Scientist: The target is a bacterial DNA methylase N-4/N-6 domain-containing protein.

Target sequence: MLGVEAFLDEMQKVANEAYRVLKKGKMCAVMIGDVRKCGKVIPLGFRMMECFLQAGFANKEIIIKEQHNCRSTDYWEKQNNNFLILAHEYIFVFQK

Starting binder: QAIIAFQPFYYGGVRLFILLVEGDDIDLSMAEVVDLITHVSDVIMLAEANGNVAVVDVTVGDLRFRIRVRIEPEPDDPDDFDVDIEIRRLN

Backbone model:
Amino acid sequence: MLGVEAFLDEMQKVANEAYRVLKKGKMCAVMIGDVRKCGKVIPLGFRMMECFLQAGFANKEIIIKEQHNCRSTDYWEKQNNNFLILAHEYIFVFQK
Amino acid sequence: QAIIAFQPFYYGGVRLFILLVEGDDIDLSMAEVVDLITHVSDVIMLAEANGNVAVVDVTVGDLRFRIRVRIEPEPDDPDDFDVDIEIRRLN
């Protein structure tokens, strides 16, 4: 498993290739959530958005959807005094 | 014509899908792109519940698509998956 920065370096390459192959005016979409590691929220969604902006895309939509796959929610509400549960995903729509 | 959907390999239990809408004869609105990527996410969930394979036909705007998902778990990590996604226009 890659570290966060190595993962994002690879995602920048993916974003650059997506930009290169898409014709002008075409769109791509990315669905991604954030993660918590070692007590920290890592903002993968916004870091990924930045990869695509740096590749040249315009960000046309940012959609935040609530994740309803919460099989552990009841458990964490009883046990977790320090952290909120990450229950969101982003959909970004980009256009060349 | 190509719609390319892939999940670059999993990161920390987070699902990542990238959808490229490329074909000259495929002109989806932004709402339709969101609808399509949401369908892809739903088909992946269906495959997880049905032995790691699912095939679903969906309608997005005036277009019909067949979404085929195959999930291959990594041998050493239950949170580590290789997801093969194929989207084919039917009309």
């Amino acid at each position: 498993m890659l570290g966060v920065e190595a993962f994002l370096d690879e995602m920048q390459k993916v974003a650059n290739e997506a930009y290169r192959v898409l014709k002008k005016g075409k769109m791509c979409a990315v669905m991604i959530g954030d993660v918590r590691k070692c007590g920290k929220v890592i903002p993968l969604g916004f870091r990924m958005m930045e990869c695509f902006l740096q590749a040249g895309f315009a960000n046309k939509e940012i959609i935040i959807k609530e994740q309803h796959n919460c099989r552990s929610t009841d458990y964490w509400e009883k046990q977790n005094n320090n952290f909120l549960i990450l229950a969101h995903e982003y959909i970004f729509v980009f256009q060349k | 014509q190509a719609i390319i959907a892939f999940q670059p390999f999993y990161y920390g239990g987070v699902r990542l899908f990238i959808l490229l809408v490329e074909g000259d004869d495929i002109d989806l609105s932004m709402a339709e792109v969101v609808d399509l990527i949401t369908h892809v996410s739903d088909v992946i969930m269906l495959a997880e519940a049905n032995g790691n394979v699912a095939v679903v036909d969906v309608t997005v705007g005036d277009l019909r698509f067949r979404i085929r998902v195959r999930i291959e778990p990594e041998p050493d990590d239950p949170d580590d998956f290789d997801v093969d996604i194929e989207i084919r226009r039917l009309n």

Colleague: All structures and outcomes here are computed predictions, untested by experiment.

Scientist: By your best estimate, does tryptophan in place of the binder's Ile37 strengthen, weaken or preserve binding?

Colleague: It weakens it greatly, by this estimate. Ile37, in the binder's helix, rests against target Ala29, Val30, Met31 and Ile91. Tryptophan loses Val30, and binder Ser41 loses Met31. The ring is probably too bulky to settle against these strands.

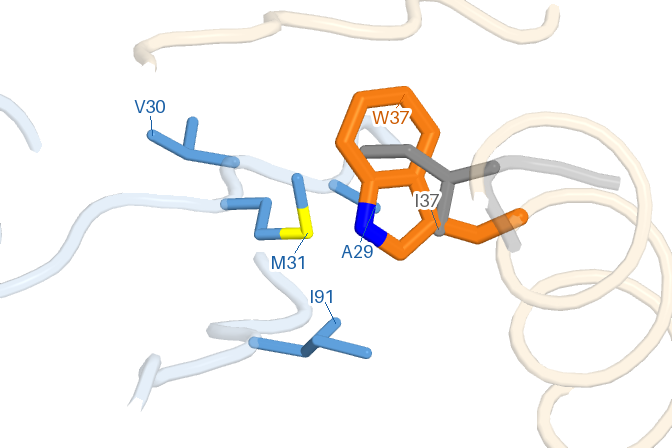
Tryptophan (orange) in place of Ile37 (gray), with target Ala29, Val30, Met31 and Ile91 (blue). Dashes in these pictures mark polar contacts in a single prediction; only those that persist from model to model count as bonds in the text.

Scientist: With tryptophan in place of Leu19 and aspartate in place of Ile26, would the binder hold more firmly?

Colleague: No, far less firmly, the model predicts. Strand position 19 keeps its backbone hydrogen bond to target Ala29, but loop position 26 loses its own to target Lys26. A new salt bridge from binder Asp42 to target Lys65 doesn't compensate. Either replacement could be responsible.

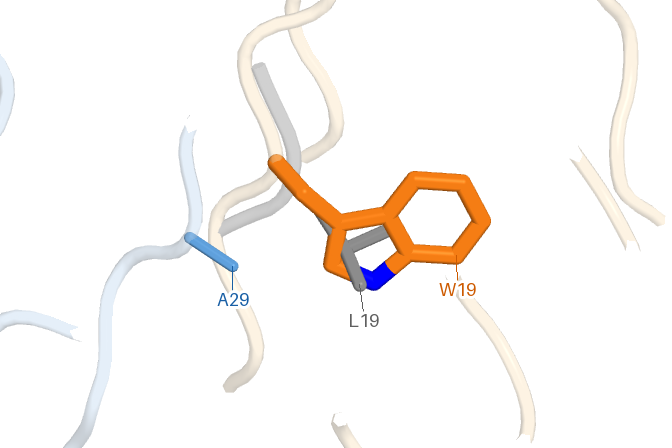
Tryptophan in place of Leu19, with target Ala29.

Scientist: I'm considering ordering phenylalanine in place of Leu19. Does that design bind better or worse?

Colleague: Worse; predicted binding drops. The backbone bond to target Ala29 disappears, as does the one between binder Gly23 and target Lys26. An aromatic ring here may disturb how the binder's strand lies along the target's.

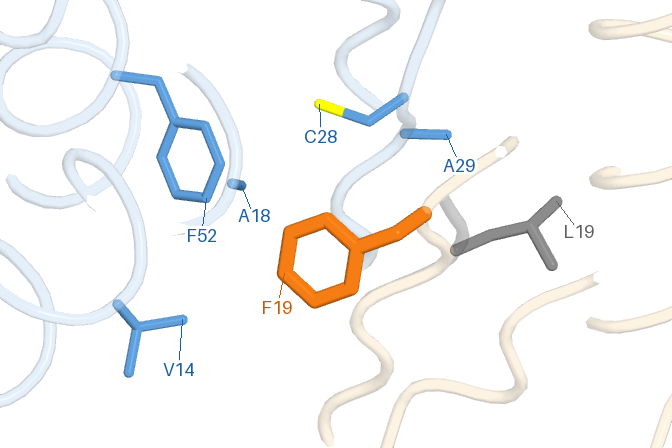
Phenylalanine in place of Leu19, with target Val14, Ala18, Cys28, Ala29 and Phe52.

Scientist: What's your estimate for valine in place of Phe6?

Colleague: Binding is preserved, by this estimate. Phe6, in the binder's first strand, reaches Val14 on a target helix, and valine doesn't. That contact seems dispensable, though new hydrogen bonds elsewhere may offset its loss.

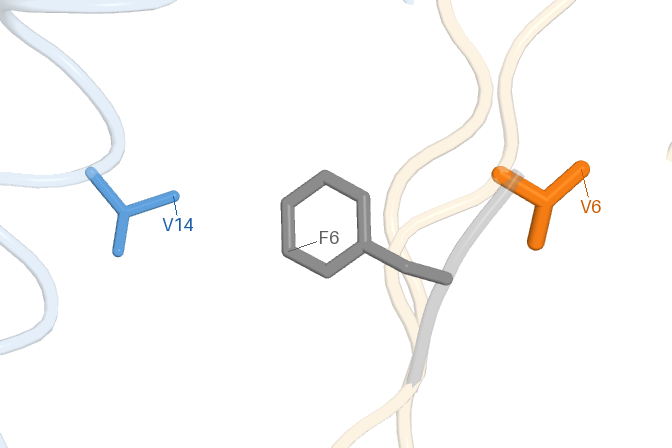
Valine in place of Phe6, with target Val14.

Scientist: Would glutamate in place of Thr38 give a firmer hold?

Colleague: No, the modelled hold is about as firm as before. This helix threonine only grazes the target. Glutamate meets target Ile91 and forms a salt bridge with Lys65, but perhaps that only repays the cost of shedding water. The starting binder remains the baseline.

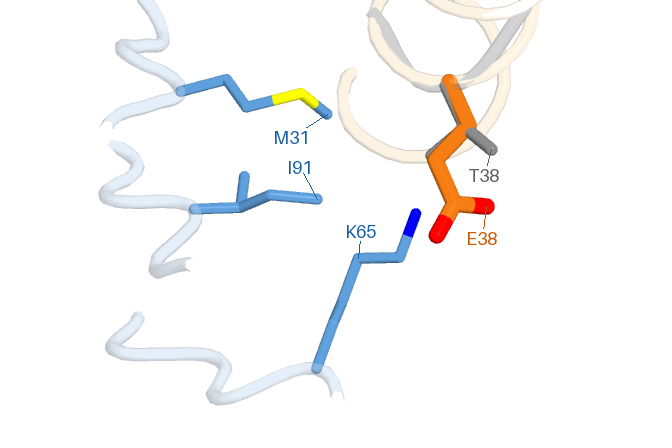
Glutamate in place of Thr38, with target Met31, Lys65 and Ile91.

Scientist: Is leucine in place of Phe17 better or worse than the baseline?

Colleague: Far better; predicted binding improves sharply, and this becomes the baseline. Both residues make the strand's backbone hydrogen bond to target Met31, but only phenylalanine also presses against that residue. With no contact gained, the cause is unclear; leucine may relieve crowding.

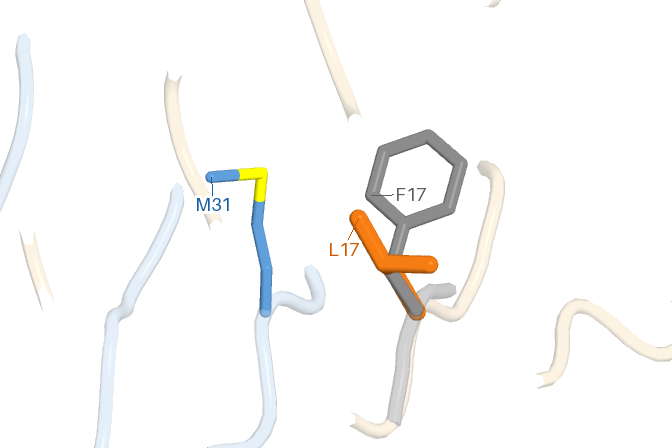
Leucine in place of Phe17, with target Met31.

Scientist: Do valine in place of Leu17 and leucine in place of Ile18 strengthen, weaken or preserve binding?

Colleague: They weaken it, by this estimate. Valine keeps the backbone bond to target Met31, while its strand neighbour shifts from target Val30 to Phe52, and binder Leu20 loses target Leu22. Side-chain branching may matter along this strand, but the two effects can't be separated.

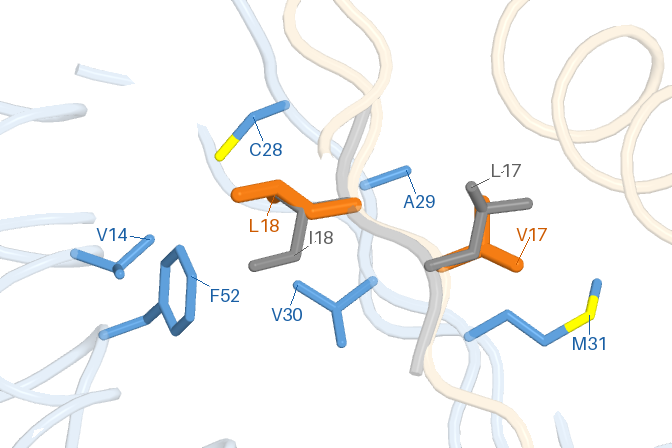
Valine in place of Leu17 and leucine in place of Ile18, with target residues including Val30, Met31 and Phe52.

Scientist: With glutamate in place of Tyr11, would the binder hold on more tightly?

Colleague: No, about as tightly, in the prediction. In this baseline, the loop tyrosine only brushes target Val35 and Lys37. Glutamate touches target Met1 and pairs with Lys37, another salt bridge without evident benefit.

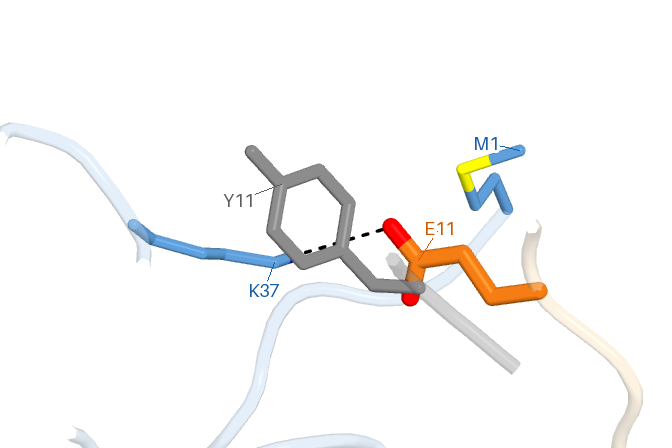
Glutamate in place of Tyr11, with target Met1 and Lys37.

Scientist: If I order valine in place of Ile37, should I expect better or worse binding?

Colleague: Neither; expect about the same. Valine gives up target Val30 but keeps Ala29, Met31 and Ile91. Tryptophan loses Val30 too, so bulk is the likelier explanation for its penalty.

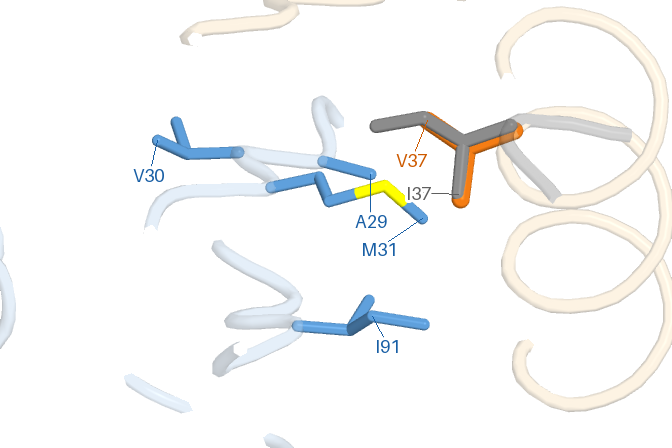
Valine in place of Ile37, with target Ala29, Val30, Met31 and Ile91.

Scientist: How do you rate tryptophan in place of Asp24 together with tyrosine in place of Thr38?

Colleague: Much weaker, by this estimate. The binder's loop loses its salt bridge to target Lys23, and tryptophan merely skims Lys26. On the helix, tyrosine lies against target Lys65 and Ile91, while binder Val34 loses Ile91. The lost charge pair, crowding by tyrosine, or both could explain it.

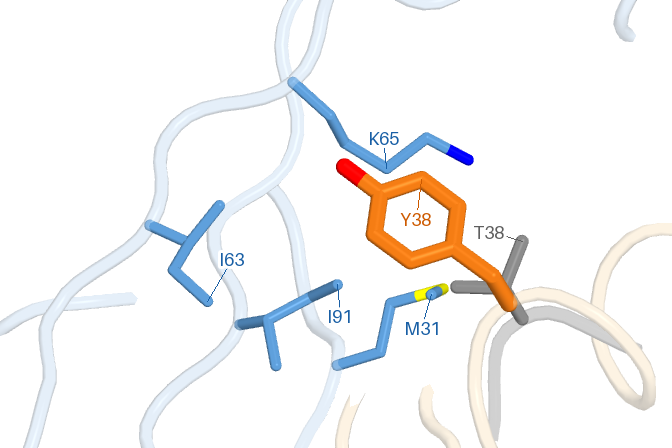
Tyrosine in place of Thr38, with target Met31, Ile63, Lys65 and Ile91.

Scientist: Would prolines in place of Leu16 and Met30 make the hold firmer?

Colleague: Yes, firmer, the model predicts, so both join Leu17 in the baseline. Loop residue Pro16 keeps target Phe7, Ile32 and Met48 but loses Met11. Helix residue Pro30 keeps target Met27 and Glu61 but loses Lys60. Meanwhile, binder Phe9 gains target Glu10 and Met11, and binder Tyr11 gains Phe7. Proline restricts the backbone and may favor the bound shape, though neither replacement can be credited alone.

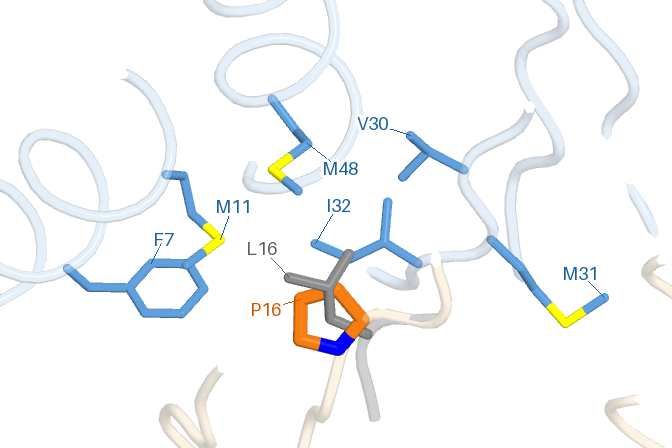
Proline in place of Leu16, with target residues including Phe7, Met11, Ile32 and Met48.

Scientist: Does the design with glutamine in place of Tyr11 bind better or worse than that baseline?

Colleague: Neither; predicted binding is about the same. Tyrosine now lies across target Gly3, Val4, Phe7, Val35 and Leu44, whereas glutamine finds no lasting partner. Even a well-connected side chain can apparently contribute little.

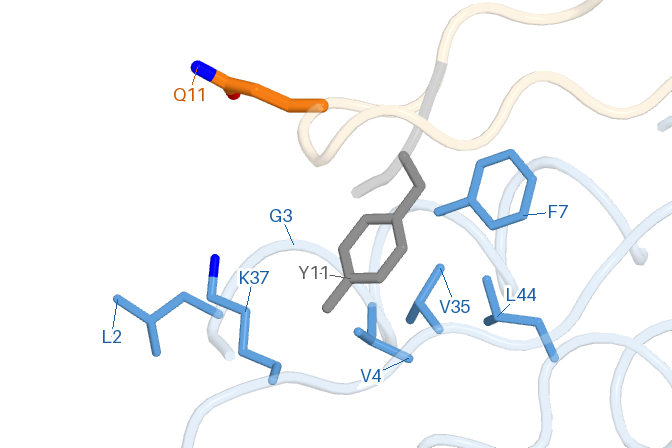
Glutamine in place of Tyr11, with target residues including Gly3, Val4, Phe7, Val35 and Leu44.

Scientist: Does threonine in place of Leu17 strengthen, weaken or preserve binding?

Colleague: It preserves it, by this estimate. The backbone bond to target Met31 persists. Since a small polar residue serves as well, leucine's advantage over phenylalanine probably comes from removing the ring.

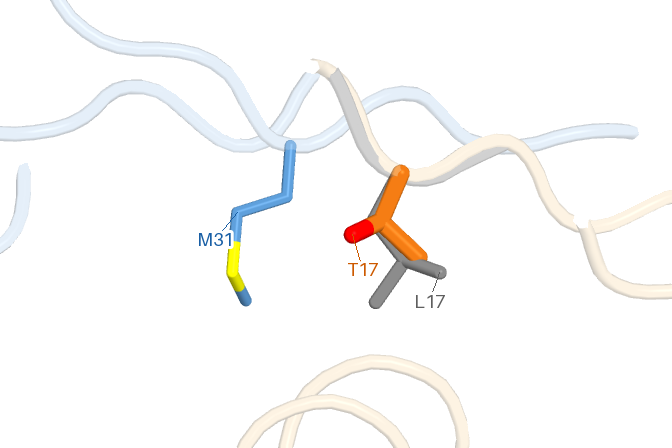
Threonine in place of Leu17, with target Met31.

Scientist: With arginines in place of Ile4 and Phe9, would the binder grip harder?

Colleague: No, the modelled grip is much the same. Strand position 4 goes from no stable contact to grazing target Val21. Loop position 9 trades target Phe7, Glu10 and Met11 for Leu2, suggesting that its aromatic contacts aren't essential.

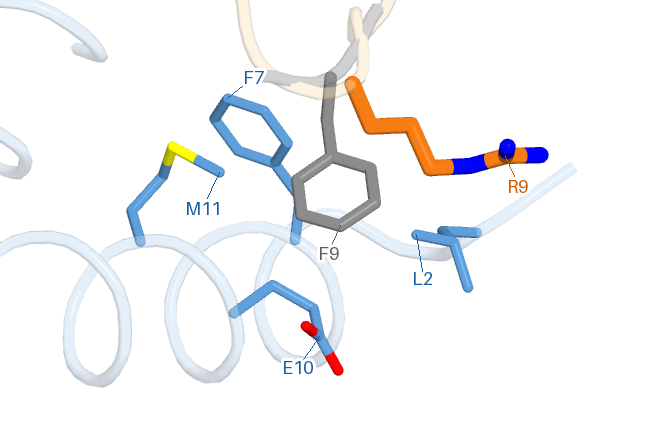
Arginine in place of Phe9, with target Leu2, Phe7, Glu10 and Met11.

Scientist: Suppose I order tryptophan in place of Phe6. Better or worse?

Colleague: Neither, according to the prediction. Either ring leans on target Val14. With valine also tolerated, size seems to matter little here.

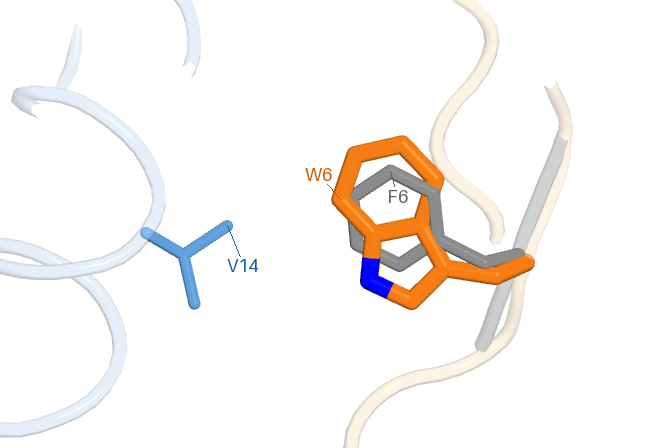
Tryptophan in place of Phe6, with target Val14.

Scientist: What do you estimate for phenylalanine in place of Tyr11 plus alanine in place of Val34?

Colleague: Binding is preserved, by this estimate. Phenylalanine keeps tyrosine's partners and adds target Leu2 and Ile42. On the helix, the shorter alanine scarcely reaches target Ile63 and Ile91. The replacements may each be neutral, or they may cancel.

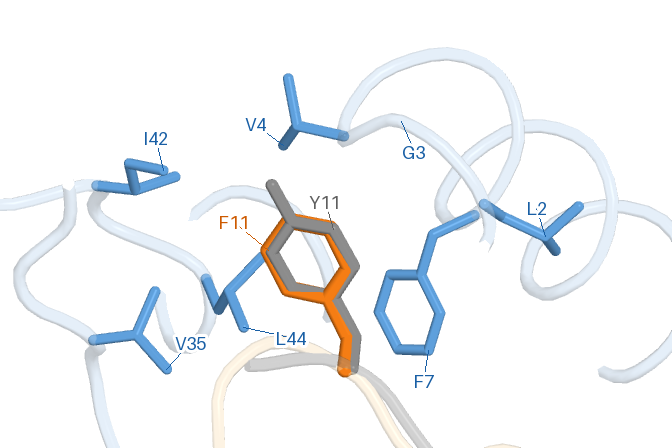
Phenylalanine in place of Tyr11, with target residues including Leu2, Phe7, Val35, Ile42 and Leu44.

Scientist: Which design is best overall?

Colleague: The one carrying Pro16, Leu17 and Pro30, which is predicted to bind far better than the start, with a confidently modelled interface.

Its sequence: QAIIAFQPFYYGGVRPLILLVEGDDIDLSPAEVVDLITHVSDVIMLAEANGNVAVVDVTVGDLRFRIRVRIEPEPDDPDDFDVDIEIRRLN

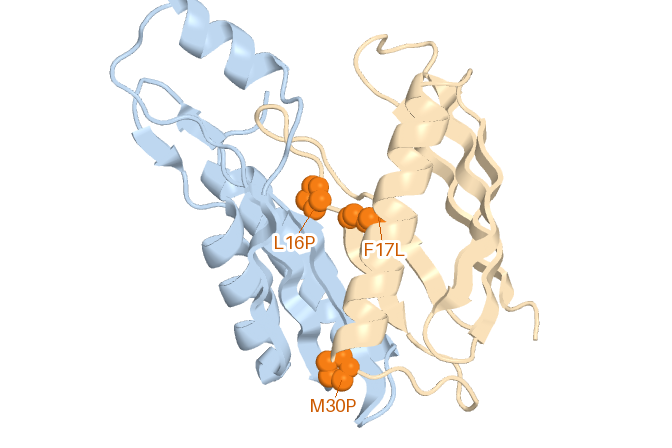
The final complex, with the target pale blue, the binder pale orange and side chains differing from the start as orange spheres.

Scientist: What does this target want from a binder?

Colleague: The predictions favor a strand paired with the target's, with backbone bonds from binder positions 17, 19 and 21 to target Met31, Ala29 and Met27. That means leucine or threonine at 17 and leucine at 19, with binder Leu20 covering target Ala18, Leu22 and Cys28.

They also favor isoleucine or valine at helix position 37, against target Ala29, Met31 and Ile91, and the prolines at 16 and 30 as a pair. Binder Asp24, facing target Lys23, is prudent to keep, as are binder Ile18 and Ile26, although each is only replaced alongside another residue.

Binder positions 6 and 11 tolerate variety, and added salt bridges bring no clear predicted gain. The main thing to avoid is aromatic bulk at binder positions 17, 19 and 37.